# Fitting a nanobody to a DUF2470 domain-containing protein

The surface this nanobody covers on its target, a DUF2470 domain-containing protein, consists mostly of beta strands, with part of a helix and some loop residues alongside. It offers valines and a histidine to pack against, among charged aspartates, glutamates and arginines.

Target sequence: MAHTFDDGTLRGVTGHMNNDHSDDNVLIARAFSPLADVIRAEMVTFDGEAGQWHVITADGSEDVIRVPWPGGPITERPEVRREIVALYDAACARLGVTPRPHS

Starting nanobody: QVQLVESGGGVVQPGRSLRLSCAASGFTLGDILMGWYRQAPGKQRELVAYIVGRTGTIRYADSVKGRFTISRDNSKNTMYLQMNSLKPEDTAVYYCARLPSDYYGRRYWGQGTQVTVSS

In silico complex, binder last:
């Protein structure tokens, strides 16, 4: 059973991704969604095994996708940030996009 | 064992309202990412709305925004979909779903309830 994070961690991480890194959400969704032509994405929630994104495609289809953490199961908040960065980098590699420097 | 039972579907005229219910058993609904999906004849099953169990965050598909309202009553372990201003294009089988999957990505679905909007 996947690790469950507290409400504050869930809101803090998803809020940061959706307010400050919305383009990253789209890149991650484009790289890993089974749906083609993703044009909008927002991070919905996550657990110790995966993140989940709400995606919208160019033809108006919508779903929630589940993307496993590249480093496998996690239990701690700093690991979530590490895995999101890893996932962004993996998405860029898959799409042939040069990742921005991480600060 | 996880069970989801939808109810409340029916045949209604355009502009009218229906309220769907999803009774859950085998897990605590308020802890889980839950959603409503629908499938029209000849189409793929599509997202309608979801509610994040722990935070209570609610989101809607663009096609239903402003007309549908998702809610839950955790004391009854039940999720609801209030559907107002129904249109013929809302005709579909509506399913509730438990969206968080196990390691293998499995979703749990109810049996579905038919909603038909026609004059």
């Amino acid at each position: 059973m996947a690790h469950t994070f507290d409400d504050g961690t869930l809101r803090g991480v998803t809020g940061h991704m959706n307010n400050d890194h919305s383009d990253d959400n789209v890149l991650i969704a484009r790289a890993f969604s089974p749906l083609a032509d993703v044009i909008r994405a927002e991070m919905v929630t996550f657990d110790g095994e995966a993140g989940q994104w709400h995606v919208i495609t160019a033809d108006g289809s919508e779903d929630v996708i589940r993307v496993p953490w590249p480093g496998g199961p996690i239990t701690e908040r700093p690991e979530v940030r590490r895995e999101i960065v890893a996932l962004y980098d993996a998405a860029c590699a898959r799409l042939g996009v040069t990742p921005r420097p991480h600060s | 064992q996880v069970q989801l039972v939808e109810s409340g579907g029916g045949v209604v005229q355009p502009g009218r309202s229906l309220r769907l219910s999803c009774a859950a058993s085998g897990f605590t609904l308020g802890d889980i990412l839950m959603g409503w999906y629908r499938q029209a004849p000849g189409k793929q099953r599509e997202l309608v709305a979801y509610i994040v169990g722990r935070t209570g965050t609610i989101r809607y598909a663009d096609s239903v925004k402003g007309r549908f309202t998702i809610s839950r009553d955790n004391s009854k372990n039940t999720m609801y979909l209030q559907m107002n201003s129904l249109k013929p294009e809302d005709t579909a089988v509506y399913y509730c779903a438990r969206l968080p999957s196990d390691y293998y990505g499995r979703r749990y679905w109810g049996q579905g309830t038919q909603v038909t909007v026609s004059s």

All structures and binding effects here are computed, and would take experiments to confirm. Residues are numbered sequentially along each chain, not by an antibody scheme.

At the start, the binder's Tyr50, in its CDR2 loop, lies against the target's Val44, His54 and Val64. The binder's Arg59, Asp62 and Arg107 form salt bridges with target Glu42, Arg40 and Asp63, respectively. Each round makes substitutions in the parent sequence, meaning the best binder so far.

## 1. Does Ser101Tyr weaken binding?

No, predicted binding looks unaffected. Ser101, in the CDR3 loop, only grazes the target's Arg66, whereas tyrosine rests against it. Aromatic rings often pair well with arginine, but this contact brings no clear benefit, and serine stays.

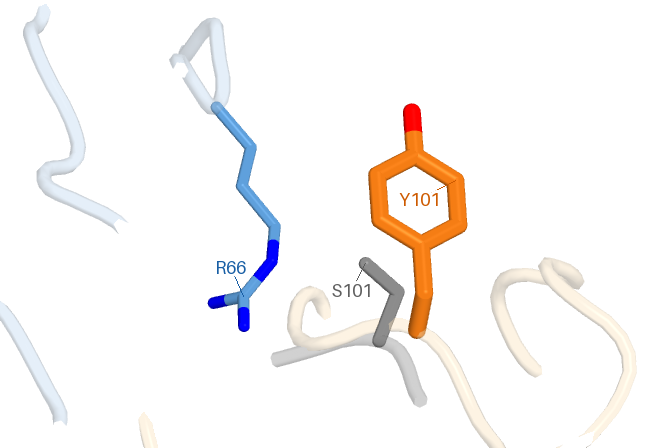
Ser101Tyr beside Arg66, with the old side chain in gray, the new one in orange and the target in blue. Throughout, dashed lines are the polar contacts of just the one model drawn; the text counts only contacts that most of the models share.

## 2. Does Tyr103Ser compromise binding relative to the parent sequence?

No, it is a predicted improvement, and Ser103 is carried forward. Both side chains at this CDR3 position merely brush the target's Glu49, while the binder's framework Tyr37 gains packing against target Asp63. That packing also appeared in round 1 without benefit, so the contacts leave the gain unexplained.

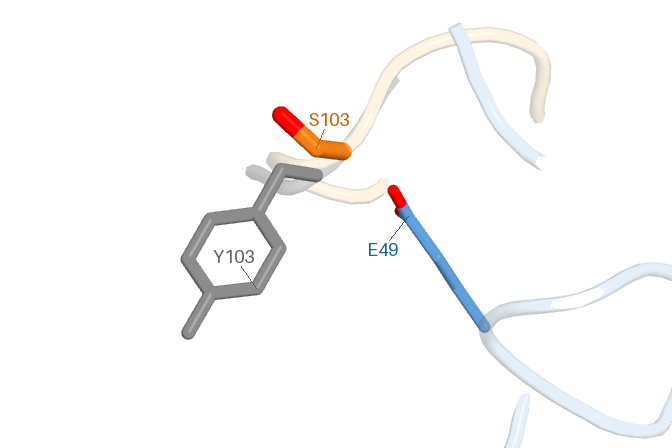
Tyr103Ser near the target's Glu49.

## 3. With Ser103 in place, does binding rise after Ser101Tyr?

No, modelled binding falls, so the substitution is dropped. Ser101 has no lasting target contact here, and tyrosine again reaches the target's Arg66, which does not explain the decline. A substitution that is neutral in one sequence can be costly in a close relative.

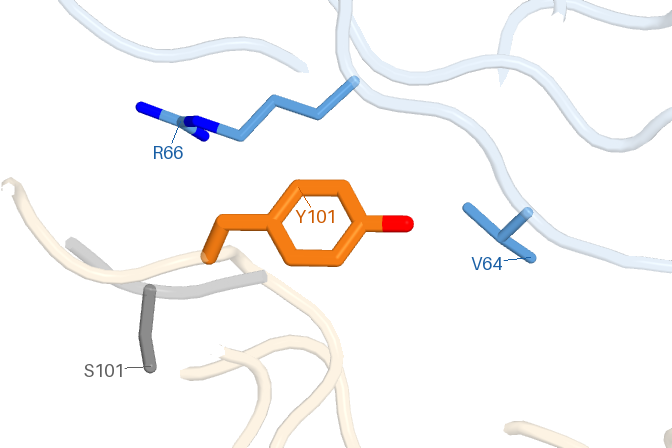
Ser101Tyr with target Val64 and Arg66, the old binder superimposed on the new pose.

## 4. Is the binder improved by Leu33Ile with Pro100Ala?

It appears not; predicted binding hardly changes, and neither is kept. Leu33 in CDR1 packs against target Val44, and Pro100 in CDR3 against target Arg66, but their replacements make only glancing contacts. The backbone of binder Leu99 gains a hydrogen bond to target Gln52, perhaps offsetting the looser packing and a lost salt bridge to target Arg40.

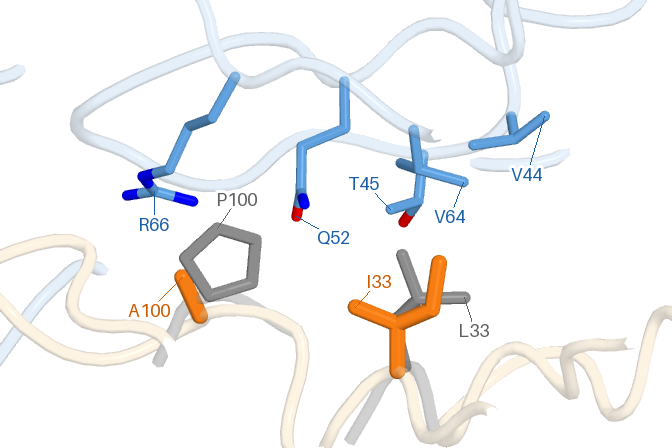
Leu33Ile and Pro100Ala among target Val44, Thr45, Gln52, Val64 and Arg66.

## 5. What does Pro100Leu do to binding?

It impairs computed binding, so proline stays. Where proline sits against the target's Arg66, leucine only skims that residue and target Asp47. The Gln52 hydrogen bond appears and the Arg40 salt bridge disappears just as in round 4, so that exchange alone cannot explain the loss. Leucine's bulk may be harder to accommodate than alanine's.

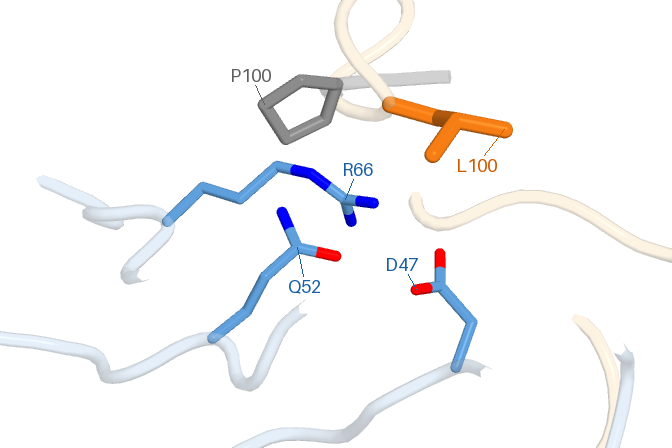
Pro100Leu with target Asp47, Gln52 and Arg66.

## 6. If only stronger binders are worth making, does Tyr50Gln qualify?

It doesn't; predicted binding drops sharply, and the parent sequence stands. Tyr50 covers the target's Val44, His54 and Val64 and hydrogen-bonds to the histidine. The glutamine variant cannot be placed reliably on the target. A flexible, polar side chain is probably a poor substitute for a broad ring on this largely nonpolar patch.

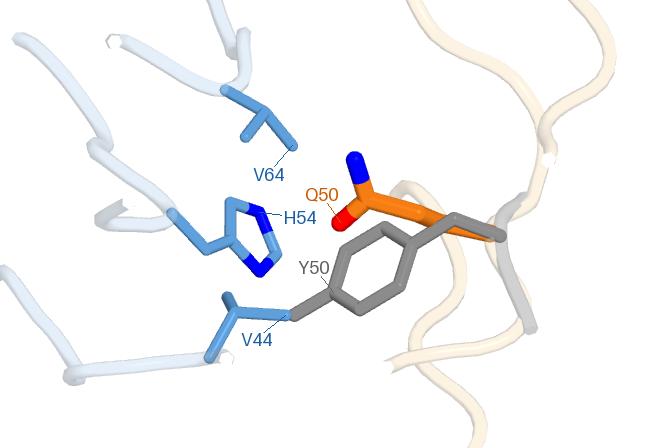
Tyr50Gln overlaid on the earlier pose, with target Val44, His54 and Val64.

## 7. Do Leu99Asp and Pro100Tyr weaken binding?

Yes, severely in the prediction, and both are discarded. The parent's Leu99 and Pro100 lean on target Val64 and Arg66, respectively, while the variant has no trustworthy pose. Putting a charge beside valine is plausibly costly, but so is replacing a rigid proline with a bulky ring, and the two effects cannot be separated.

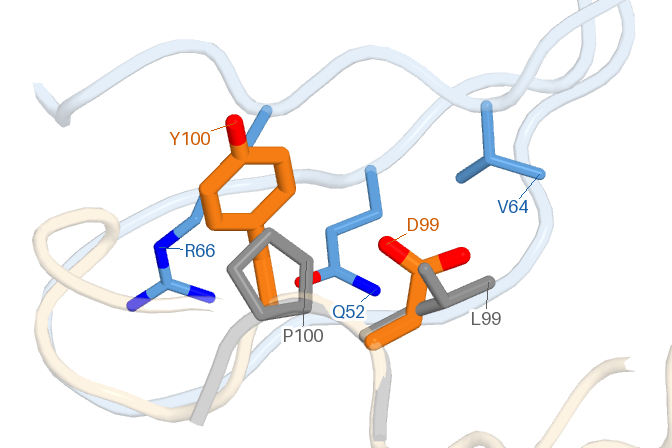
Leu99Asp and Pro100Tyr overlaid on the earlier pose, with target Gln52, Val64 and Arg66.

## 8. Do Thr55Gln and Arg59Tyr compromise binding relative to the parent sequence?

Yes, modelled binding suffers greatly, so neither CDR2 substitution is kept. Thr55 nestles against Leu10 and Arg11 on the target's helix, with a backbone hydrogen bond to Arg11, whereas glutamine scarcely touches the helix. Tyr59 trades the salt bridge to target Glu42 for packing on target His54 and a hydrogen bond to target Glu62. The binder's Leu47 also loses its packing. Either substitution could be responsible.

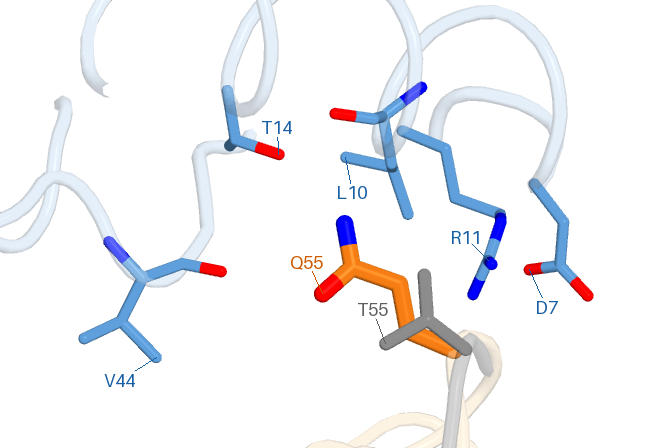
Thr55Gln with target Asp7, Leu10, Arg11, Thr14 and Val44.

## 9. Does binding rise after Gly105Tyr?

No, it is predicted to fall, and glycine remains. Gly105 in CDR3 lightly touches the target's Arg66, while tyrosine finds no stable partner. Glycine permits backbone shapes that other residues resist, so the cost may lie in the loop's conformation.

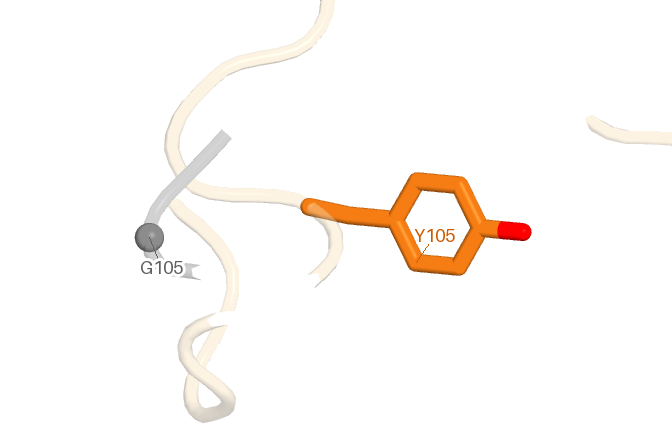
Gly105Tyr, with the old binder superimposed on the new pose.

## 10. Is the binder improved by Tyr50Phe with Arg106Asn?

It appears so; computed binding strengthens, and both enter the parent sequence. Phenylalanine keeps the ring against target Val44, His54 and Val64, giving up the hydrogen bond to the histidine. Binder Val52 takes over from Leu33 in packing against target Val44, and binder Leu47 loses contact with target His54.

Position 106 in CDR3 has no persistent target contact before or after. Tyrosine's hydroxyl looks dispensable, though neither substitution can be given sole credit.

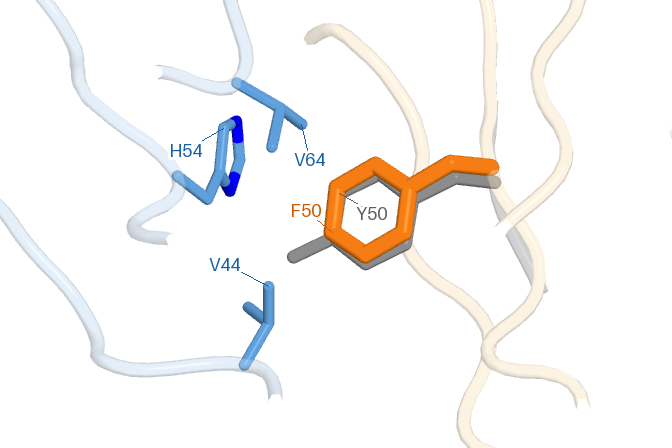
Tyr50Phe with target Val44, His54 and Val64.

## 11. What does Arg107Gly do to binding?

It impairs predicted binding, so arginine stays. From CDR3, Arg107 forms a salt bridge with target Asp63 and a hydrogen bond to the backbone of target Val64. Glycine makes neither, and packing gained between binder Pro100 and target Arg66 apparently cannot compensate.

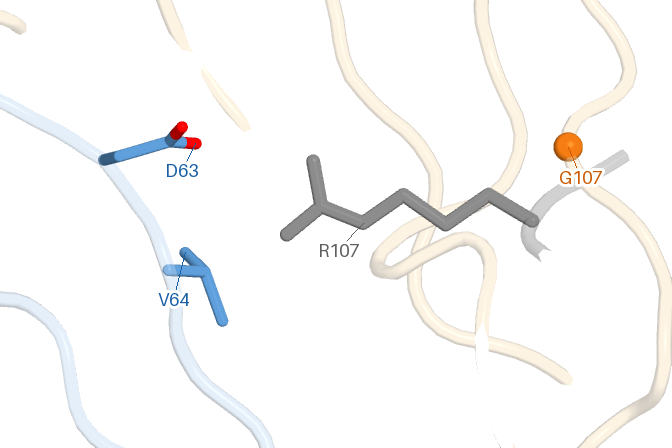
Arg107Gly with target Asp63 and Val64.

## 12. On a budget reserved for stronger binders, does Thr55Ile qualify?

It doesn't; expected binding is flat, and threonine is retained. Isoleucine preserves the packing on target Leu10 and Arg11 and the backbone hydrogen bond, and also reaches target Asp7. Binder Arg54 gains a salt bridge to that aspartate but leaves target Thr4, while binder Leu33 loses packing. Isoleucine branches near the backbone as threonine does, which may be why it is tolerated.

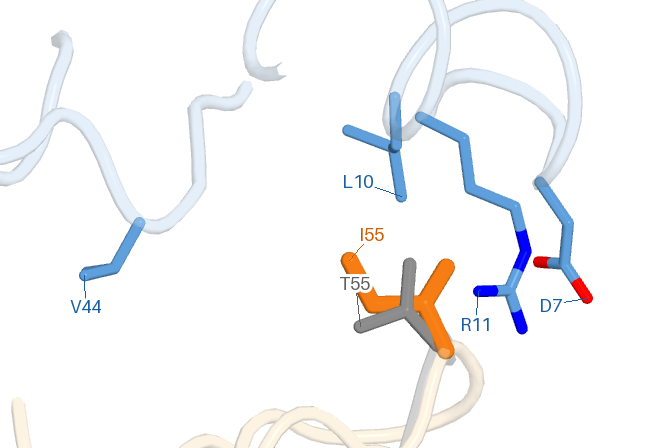
Thr55Ile with target Asp7, Leu10, Arg11 and Val44.

## 13. Do Arg59Tyr and Arg107Ser weaken binding?

Yes, the predicted loss is large, and both are rejected. The two arginines supply the salt bridges to target Glu42 and Asp63, and without them no dependable pose emerges. Losing both charge pairs is a likely cause, although each one's share is unknown.

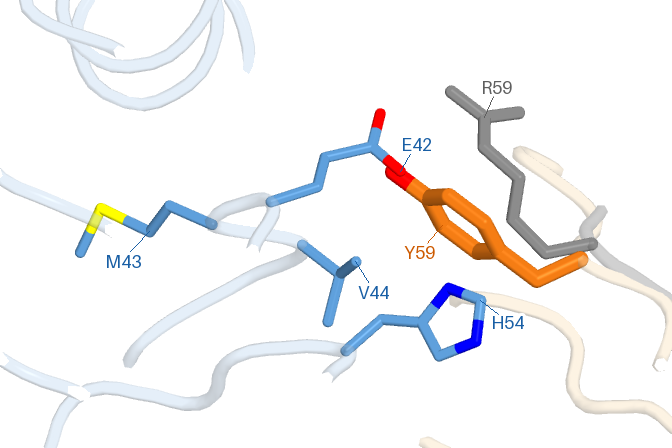
Arg59Tyr overlaid on the earlier pose, with target Glu42, Met43, Val44 and His54.

## 14. Does Ser101Asp compromise binding relative to the parent sequence?

No, it roughly matches the parent in the model, and serine stays. Ser101 makes marginal contact with the target's Arg66, so an aspartate might seem well placed for a salt bridge. It forms no steady contact at all: a nearby opposite charge does not guarantee a pairing.

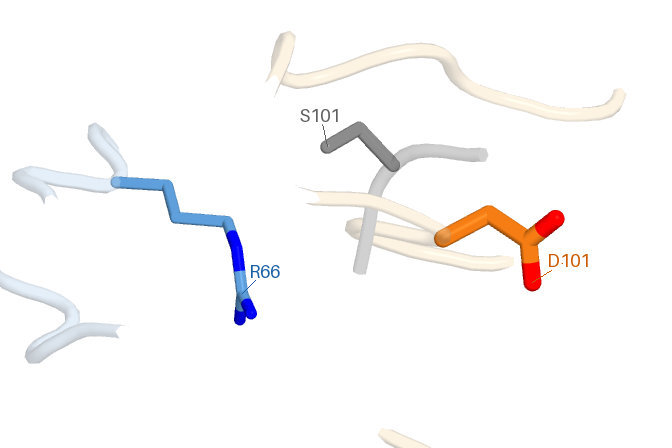
Ser101Asp near the target's Arg66.

## 15. Does binding rise after Leu99Ala?

No, computed binding falls, so leucine is kept. Leu99 reaches from CDR3 to the target's Val64, whereas alanine only grazes target Gln52. Binder Pro100 gains packing and Leu33 loses some, but the simplest reading, consistent with round 7, is that this valine favors a sizeable hydrophobic partner.

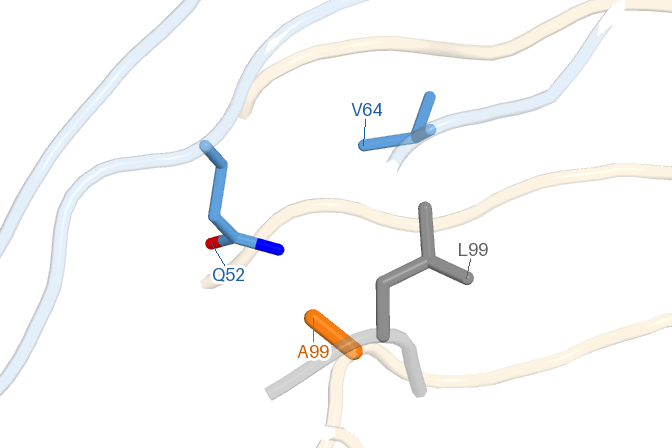
Leu99Ala with target Gln52 and Val64.

## 16. Is the binder improved by Tyr104Asp?

It appears so; predicted binding increases, and Asp104 joins the parent sequence. Neither residue holds a contact with the target, but their CDR3 neighbors gain some. Binder Pro100 makes a backbone hydrogen bond to target Gln52, and binder Asp102 makes one to target Asp47, despite bringing two negative charges close. Binder Leu33 loses packing on target Thr45 and Gln52. The benefit is probably indirect, arising from how the loop settles.

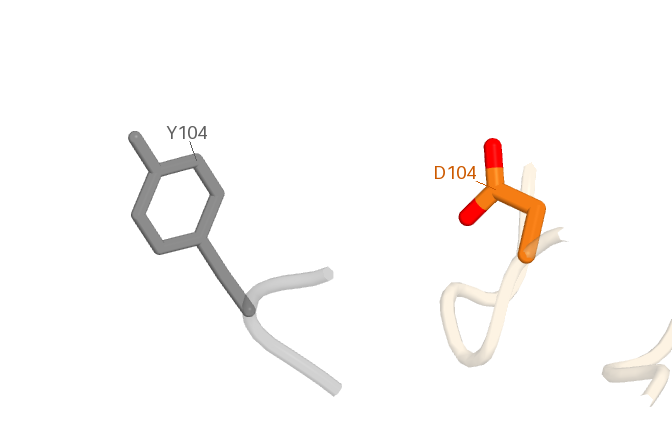
Tyr104Asp, with the old binder superimposed on the new pose.

## 17. What do Phe50Tyr and Ser101Leu do to binding?

They greatly impair modelled binding, and neither is adopted. Tyrosine restores the hydrogen bond to target His54, while leucine loses serine's light contacts with target Asp47 and Arg66. Binder Leu33 regains packing, but binder Val52 leaves target Thr45, and the salt bridge to target Arg40 and hydrogen bond to target Gln52 disappear. Earlier parents carried Tyr50, which casts suspicion on leucine, but this round does not isolate it.

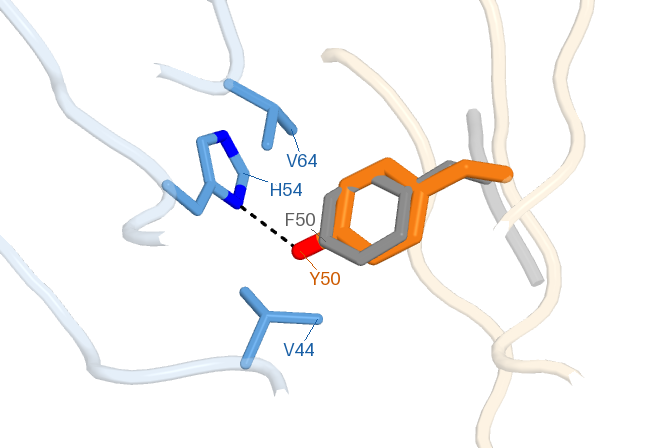
Phe50Tyr with target Val44, His54 and Val64.

## What this target wants from a binder

The best design comes from round 16. It carries Tyr50Phe, Tyr103Ser, Tyr104Asp and Arg106Asn, has a confidently modelled interface, and is predicted to bind far better than the start.

Final nanobody: QVQLVESGGGVVQPGRSLRLSCAASGFTLGDILMGWYRQAPGKQRELVAFIVGRTGTIRYADSVKGRFTISRDNSKNTMYLQMNSLKPEDTAVYYCARLPSDSDGNRYWGQGTQVTVSS

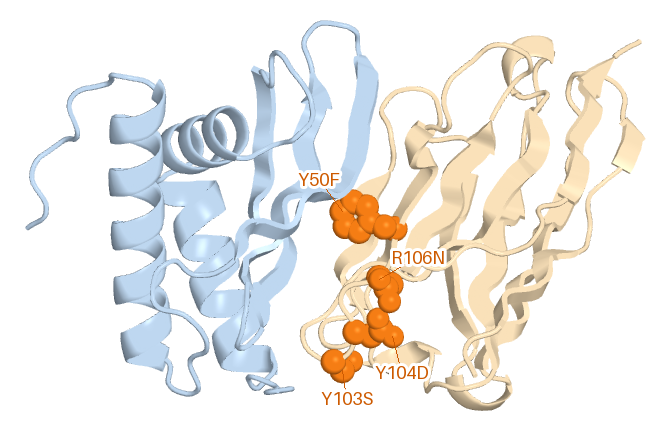
The final complex, with the target in pale blue, the binder in pale orange and the side chains that differ from the start as orange spheres.

The predictions favor hydrophobic cover for the target's strands. That means an aromatic ring at binder position 50 over target Val44, His54 and Val64, with no apparent need for a hydroxyl, and a leucine-sized side chain at 99 against Val64. In the final model, binder Val52 adds packing on target Val44 and Thr45. Against the helix, either threonine or isoleucine serves at position 55.

Around this core, they favor complementary charges, with arginine at 107 for target Asp63 and probably at 59 for target Glu42, though Arg59 is never changed alone. The framework's Tyr37, Leu47 and Asp62 also make contacts, as does Asp102 in CDR3, but none is tested by substitution.

Elsewhere in CDR3, the predictions prefer small polar residues to tyrosine at 103 and 104. They argue against removing the ring at 50, shrinking Leu99 or stripping away the salt-bridging arginines, and against adding bulk at 100, 101 or 105, which never helps here even when it creates a new contact.